Scientist: The target is a MOSC domain-containing protein from Intrasporangiaceae, possibly just one domain of it.

Target sequence: MTTRVTQIHTYPVKGQPGTDLDECVVEAEGMAGDRRKKAALHLVAKSDAATTRANLVVDISADALRSFIGARLRVGDIVVGITGSARNCPGVYAEVVTSGEVHLGDVVAPVEKRTDSPIRA

Starting antibody Fv, heavy and light chains: VH: EVQLQQSGAEVVRSGASVKLSCTASGFSFTGFFIHWVKQRPEKGLEWIGWINYQGETYYVPKFQGKATMTADTSSNTAYLQLSSLTSEDTAVYYCNAQTFNSYDPKDYWGQGTLVTVSA VL: DIVMTQSQKFMSTSVGDRVSITCKASQNVANFVAWYQQKPGQSPKLMIYSASNRYTGVPDRFTGSGSGTDFTLTISNMQSEDLADYFCQQSYTMPYTFGAGTKLELK

Backbone model:
Amino acid sequence: MTTRVTQIHTYPVKGQPGTDLDECVVEAEGMAGDRRKKAALHLVAKSDAATTRANLVVDISADALRSFIGARLRVGDIVVGITGSARNCPGVYAEVVTSGEVHLGDVVAPVEKRTDSPIRA
Amino acid sequence: EVQLQQSGAEVVRSGASVKLSCTASGFSFTGFFIHWVKQRPEKGLEWIGWINYQGETYYVPKFQGKATMTADTSSNTAYLQLSSLTSEDTAVYYCNAQTFNSYDPKDYWGQGTLVTVSA
Amino acid sequence: DIVMTQSQKFMSTSVGDRVSITCKASQNVANFVAWYQQKPGQSPKLMIYSASNRYTGVPDRFTGSGSGTDFTLTISNMQSEDLADYFCQQSYTMPYTFGAGTKLELK
Repeated sequence: MTTRVTQIHTYPVKGQPGTDLDECVVEAEGMAGDRRKKAALHLVAKSDAATTRANLVVDISADALRSFIGARLRVGDIVVGITGSARNCPGVYAEVVTSGEVHLGDVVAPVEKRTDSPIRA
Repeated sequence: EVQLQQSGAEVVRSGASVKLSCTASGFSFTGFFIHWVKQRPEKGLEWIGWINYQGETYYVPKFQGKATMTADTSSNTAYLQLSSLTSEDTAVYYCNAQTFNSYDPKDYWGQGTLVTVSA
Repeated sequence: DIVMTQSQKFMSTSVGDRVSITCKASQNVANFVAWYQQKPGQSPKLMIYSASNRYTGVPDRFTGSGSGTDFTLTISNMQSEDLADYFCQQSYTMPYTFGAGTKLELK
């Protein structure tokens, strides 16, 4: 099954409701329009989305998401490095390795896997 | 000034344990992975694993049970404990702080700690 | 585990030479290769990351190239301070692994 981005959110002001987006520019410091925090991005499993103020919701289990700590994930055209579990809430924090745009439905995969490379020599 | 200061050289008996420390100054461990690297002259550099700011770890399989990594974020210090020491554990041990960030990557090394295991 | 092979254990060179050190990965590691310099009694020092990017403070005579499985560190106009051990490392997948090193020596 292919893992995809199911929700995209920014939180411009601490303590205020976030913004739901269909797409967002991701810069070196995080998502455009998001307030600056120590972690550039916060990702959560879909099962935790309703209880968490995360930037990206991905369609995998919480355990699978945590298994990527220390690894790089491709999210559409961007690449992120998963740095550790979020403090006092679900999900993981990430830093931006490659900037670009993220869209609803973008494929999420470990860097060594490519969705458009079906044939090996 | 950014610095990783490691604890001093250790001479320890075979079968004992030792705990090495690595203290950061001039930066916070938040956002870093602290790697531990073993070096013996004939064996080159061997990566032991990493620990992050949450205490989450990865160990190379050969070091599982041998090495235990911990971190204390309040003191900005990472630790490497080596147990059941043998002559194969005689080496210099480095801590290495790295970020994943490709726009302003950071790579800081401690000065290394020599551990000598005696009979 | 991915094996990083540096086939040249020693290289004799002279000041001013162009030196190329090679590193071969046992499988595709994309561009997630670093090059480290180590002098006697010192910790390793990052020179090149992501196969071809110079780390801060590294002279532009150091050039990294390659992707996939074959990587090269080239030192143009070699200087006496460049005499050291050089290690490649892959960080494509855990466990991260180092090459055995290549030691540059004066001829």

Where is the site?

Colleague: It spans the target's strands around Gly70, Thr83 and Val97, with loop residues such as Ala28, Arg87 and Glu112. Numbering runs sequentially along each chain. All structures and outcomes here are computed, so real binding may differ.

Scientist: What is the verdict on heavy F33Y: tighter, looser or the same?

Colleague: Far looser, by prediction. Heavy Phe33, in CDR-H1, packs on target Gly70 and Thr83, but with tyrosine no reliable pose emerges. This spot may have no room for an added hydroxyl.

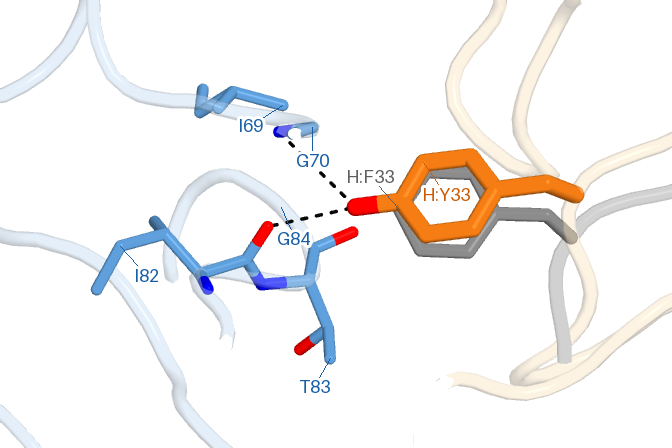
Heavy F33Y near target Gly70 and Thr83, with the old side chain gray, the new one orange and target residues blue. Each close-up shows one of several predicted models, with close polar atoms joined by dashes; the text follows the consensus of the predictions, so the two can differ.

Scientist: After heavy N52R, does the binder attach better?

Colleague: No, it is predicted to attach far less well. Heavy Asn52, in CDR-H2, hydrogen-bonds to the backbone of target Thr83. Arginine leaves the placement uncertain, perhaps because it is too long for such a close approach.

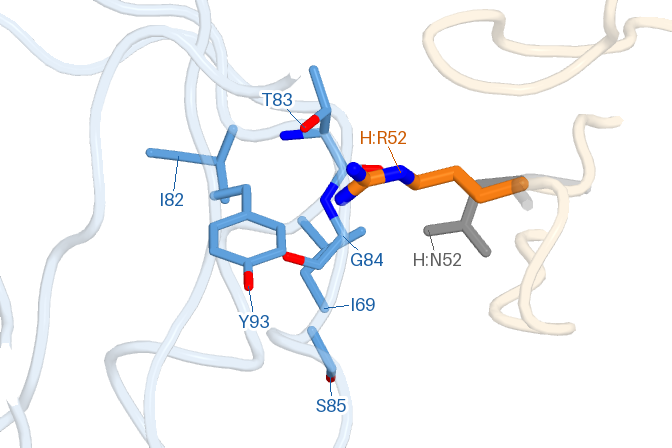
Heavy N52R, overlaid on the parent's pose, near target Thr83 and Gly84.

Scientist: Would heavy F33R hold the target more firmly?

Colleague: No, far less firmly in the prediction, with no dependable pose. Like tyrosine, arginine brings polar atoms to the patch at target Gly70 and Thr83, which seems to prefer a plain nonpolar ring.

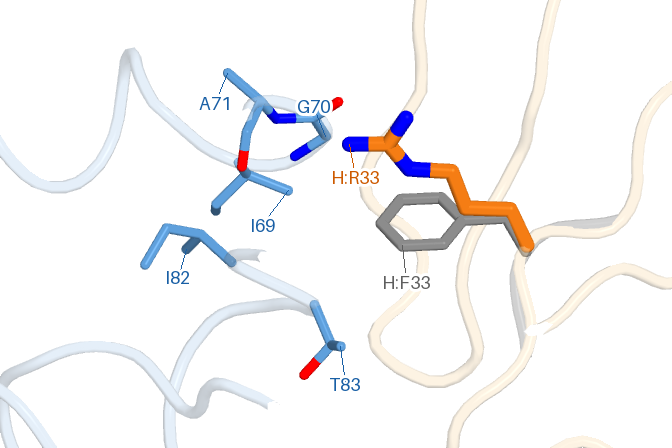
Heavy F33R, overlaid on the parent's pose, near target Gly70 and Thr83.

Scientist: Is heavy F100Y tighter, looser or unchanged?

Colleague: Looser, as modelled. Heavy Phe100, in CDR-H3, lies against target Gly70, Ala71, Gly81 and Ile82. Tyrosine packs on target Arg72 instead, and light Ser91 gains a hydrogen bond to that arginine. The hydroxyl probably keeps the ring out of its nonpolar seat.

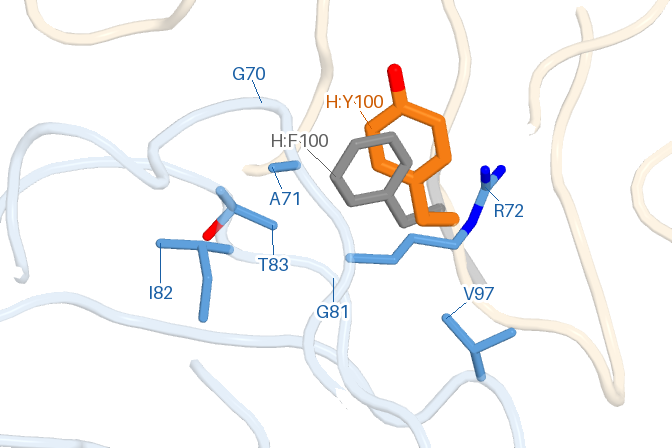
Heavy F100Y among target Gly70, Ala71, Arg72, Gly81 and Ile82.

Scientist: Does heavy N52Y improve attachment?

Colleague: No, predicted attachment is much weaker, and the binder finds no convincing position. Both tyrosine and arginine are larger than asparagine, suggesting that the bond to target Thr83's backbone needs a compact side chain.

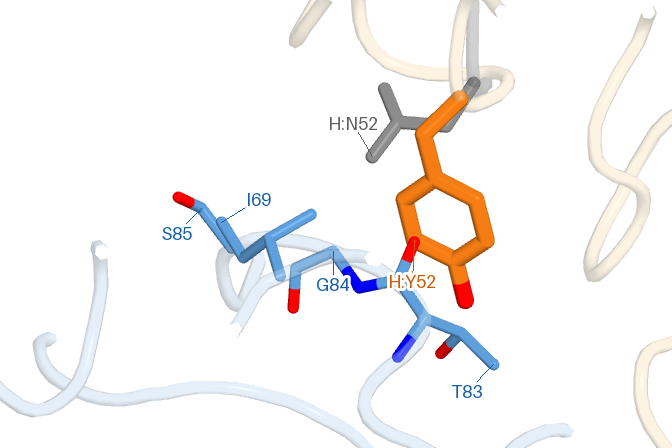
Heavy N52Y, overlaid on the parent's pose, near target Thr83 and Ser85.

Scientist: Would the grip be firmer with heavy T30I?

Colleague: No, it is expected to be far weaker, with no trustworthy pose. Heavy Thr30, in CDR-H1, only grazes target Lys38, so the contacts don't explain a loss this large.

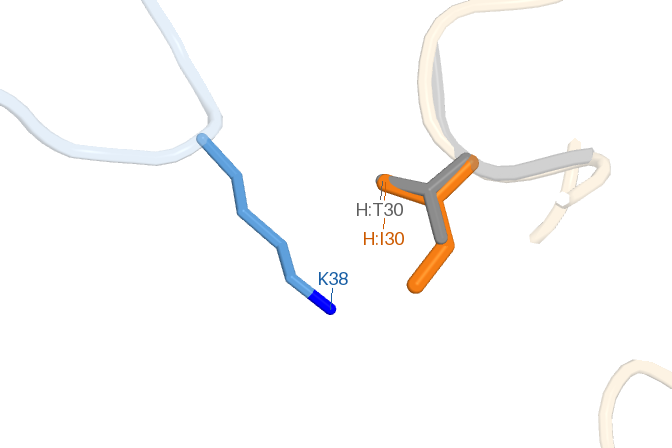
Heavy T30I, overlaid on the parent's pose, near target Lys38.

Scientist: What is the verdict on light S91W?

Colleague: Predicted binding is far looser. Light Ser91, in CDR-L3, hydrogen-bonds through its backbone to target Arg72. Tryptophan has the same backbone atoms, yet no clear pose results, so its bulk may crowd the interface.

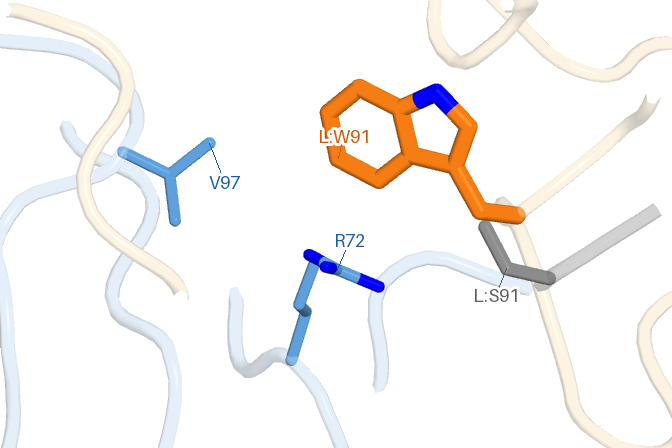
Light S91W near target Arg72 and Val97.

Scientist: Does the binder attach better after heavy F100E?

Colleague: No, far less well, according to the prediction. Glutamate forms a salt bridge with target Arg72, but the ring's packing disappears and the pose shifts. As with tyrosine, contact with Arg72 apparently cannot replace the nonpolar fit.

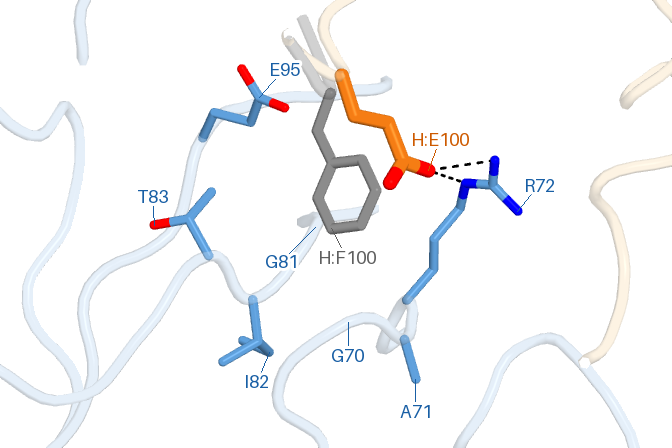
Heavy F100E near target Gly70, Arg72 and Ile82.

Scientist: Would light Y92S give a firmer hold?

Colleague: No, the computed hold is weaker. Light Tyr92, in CDR-L3, rests on target Val111 and Glu112, whereas serine only brushes Glu112. Heavy Phe100 picks up packing on target Arg72, but that seems not to repay the lost aromatic surface.

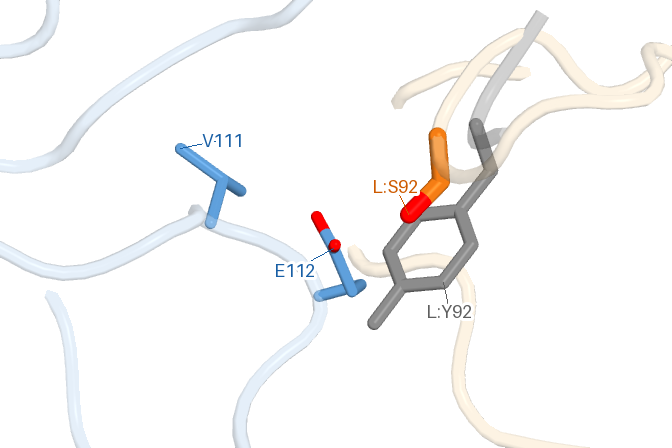
Light Y92S beside target Val111 and Glu112.

Scientist: Tighter, looser or the same with heavy Y103V?

Colleague: About the same, by prediction. Heavy Tyr103, in CDR-H3, packs on target Ala28, Val96 and Ser99, and hydrogen-bonds to Ser99's backbone and side chain. Valine keeps only the Ala28 contact, while light Ser91 gains a hydrogen bond to target Arg72. The tyrosine's extra contacts may matter little, or that gain may offset them. The substitution is not kept.

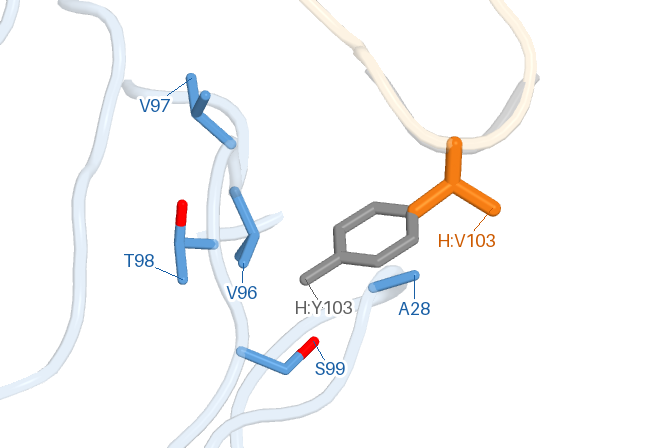
Heavy Y103V near target Ala28, Val96 and Ser99.

Scientist: Is attachment better after light F32G?

Colleague: No, it is modelled as far poorer, without a settled pose. Light Phe32, in CDR-L1, packs on target Arg72 and Val111. Glycine removes that surface and may also make the loop more flexible.

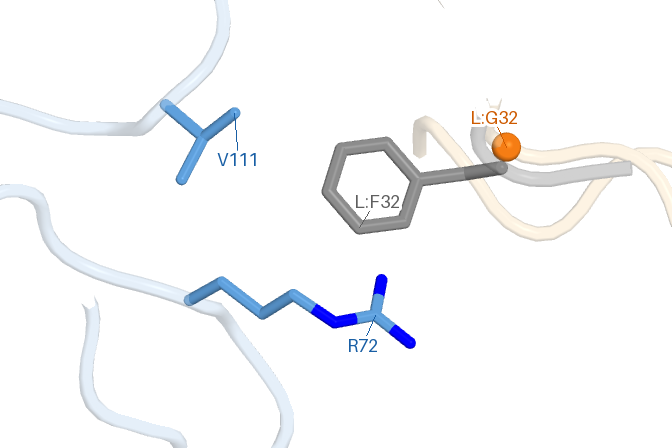
Light F32G, overlaid on the parent's pose, near target Arg72 and Val111.

Scientist: Would heavy Q54D hold on more firmly?

Colleague: No, less firmly, the prediction says. Heavy Gln54, in CDR-H2, hydrogen-bonds to the backbone of target Ser85. Aspartate trades that for a salt bridge with target Arg87. Its carboxylate cannot donate a hydrogen bond as an amide can, which may explain the loss. The parent sequence is still the starting one.

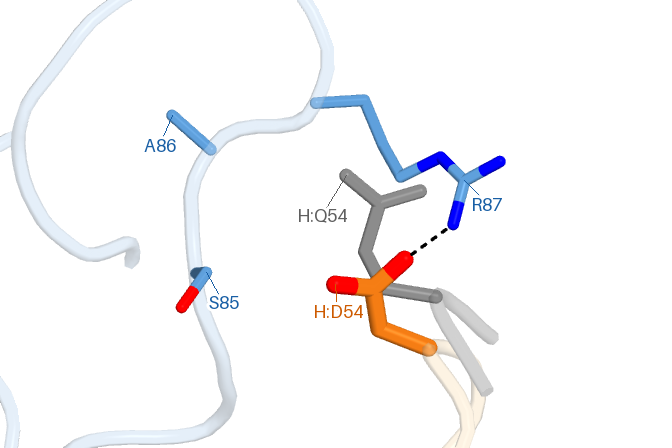
Heavy Q54D near target Ser85 and Arg87.

Scientist: And the verdict on heavy Q54N?

Colleague: Tighter, as predicted. Asparagine keeps the bond to target Ser85's backbone, and heavy Phe100 gains packing on target Thr83. Aspartate is equally short, so the benefit probably comes from shortening the side chain while retaining its amide. This becomes the parent sequence.

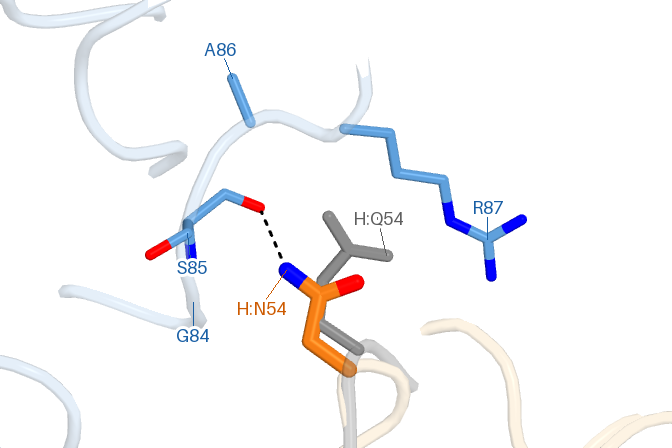
Heavy Q54N near target Gly84, Ser85 and Arg87.

Scientist: On that parent, does light A30E improve attachment?

Colleague: Yes, it is expected to attach better. Light Ala30, in CDR-L1, has no lasting target contact, while glutamate reaches target Arg74 and forms a salt bridge. The pose shifts, adding hydrogen bonds from light Ser91 to target Arg72 and from light Thr93 to target Glu112. This charge pair likely helps because it sacrifices no existing contact at that position. It joins heavy Q54N in the parent sequence.

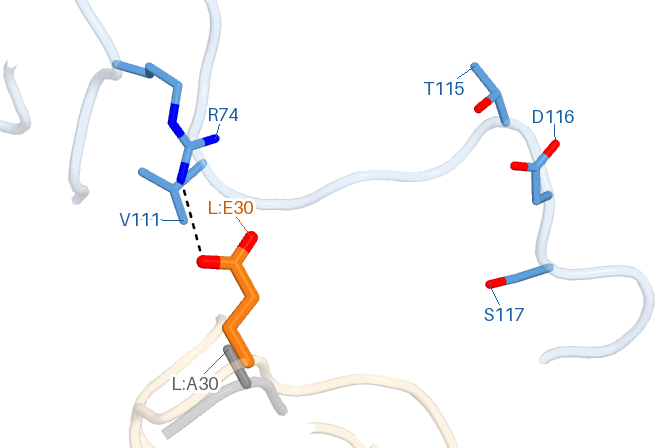
Light A30E near target Arg74 and Val111.

Scientist: Would light T93M make the hold firmer?

Colleague: Yes, firmer in the prediction. Light Thr93, in CDR-L3, both hydrogen-bonds to and packs on target Glu112. Methionine keeps only the packing, and neighbouring light Met94 now lies against target Gly70. Better nonpolar contact along the loop may outweigh the lost bond. This step also carries forward into the parent sequence.

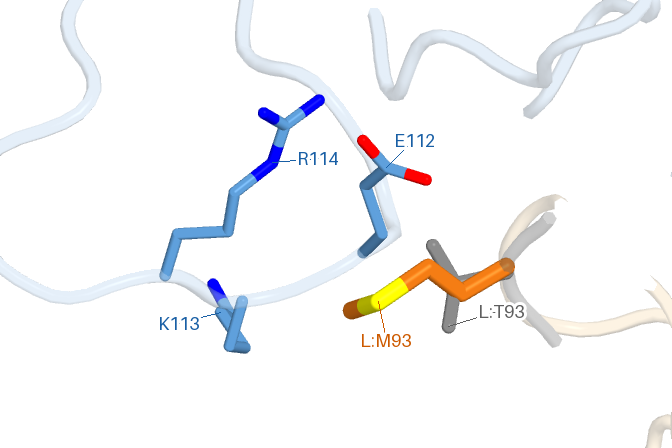
Light T93M beside target Glu112, Lys113 and Arg114.

Scientist: Is light F32P tighter, looser or the same?

Colleague: Far looser, as computed. Proline loses target Val111 and hardly reaches Arg72. Heavy Asn101 gains packing on target Glu95, but heavy Ser102's packing on target Val97 goes, along with light Met94's on Gly70 and light Ser91's added bond to Arg72. Together with glycine, this suggests the phenylalanine ring steadies the wider interface.

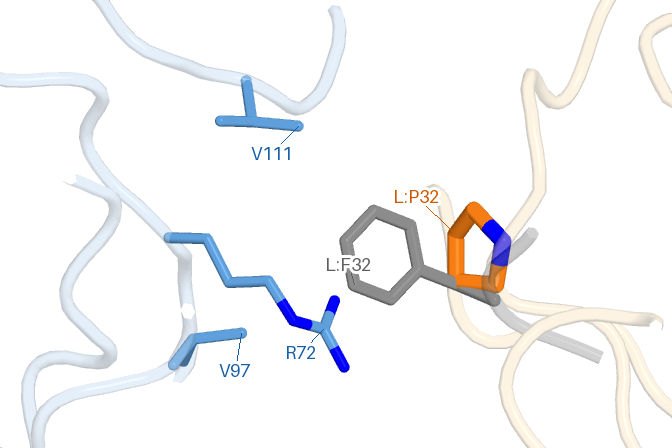
Light F32P near target Arg72, Val97 and Val111.

Scientist: Which design comes out best overall?

Colleague: The one carrying heavy Q54N, light A30E and light T93M. It is predicted to bind far better than the start, with a confidently modelled interface.

Final sequence: VH: EVQLQQSGAEVVRSGASVKLSCTASGFSFTGFFIHWVKQRPEKGLEWIGWINYNGETYYVPKFQGKATMTADTSSNTAYLQLSSLTSEDTAVYYCNAQTFNSYDPKDYWGQGTLVTVSA VL: DIVMTQSQKFMSTSVGDRVSITCKASQNVENFVAWYQQKPGQSPKLMIYSASNRYTGVPDRFTGSGSGTDFTLTISNMQSEDLADYFCQQSYMMPYTFGAGTKLELK

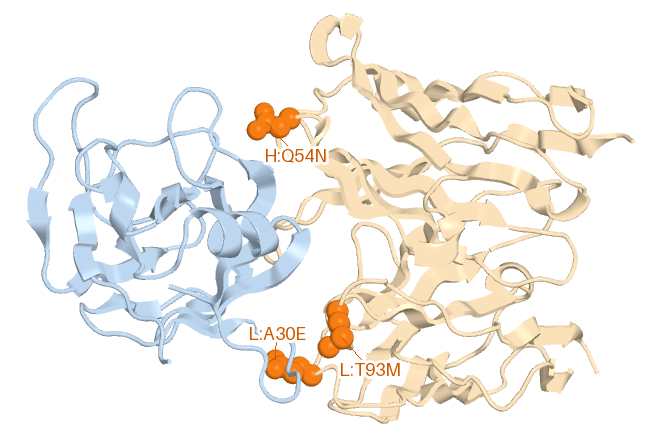
The whole final complex, with the target pale blue, the binder pale orange and the side chains that differ from the start as orange spheres.

Scientist: So what does this target want from a binder?

Colleague: The predictions favor nonpolar rings at the centre: heavy Phe33 and Phe100 on the target's strands around Gly70 and Thr83, and light Phe32 on Arg72 and Val111. Light Tyr92 adds aromatic cover over target Val111 and Glu112. Short, neutral amides suit heavy 52 and 54, bonding to the target's backbone at Thr83 and Ser85. On the light chain, they favor a small residue at 91, glutamate at 30 facing target Arg74, and methionine at 93 against target Glu112.

Heavy Trp50, Tyr53, Glu56 and Ser102 also contact the target, but their preferences are untested. Heavy 103 tolerates valine, while heavy Thr30 seems best left alone.

The predictions argue against adding polar groups to the central heavy-chain rings, putting bulk at heavy 52 or light 91, and removing the rings at light 32 or 92. A salt bridge is favored where it adds a contact, and disfavored where it replaces nonpolar packing or a backbone hydrogen bond.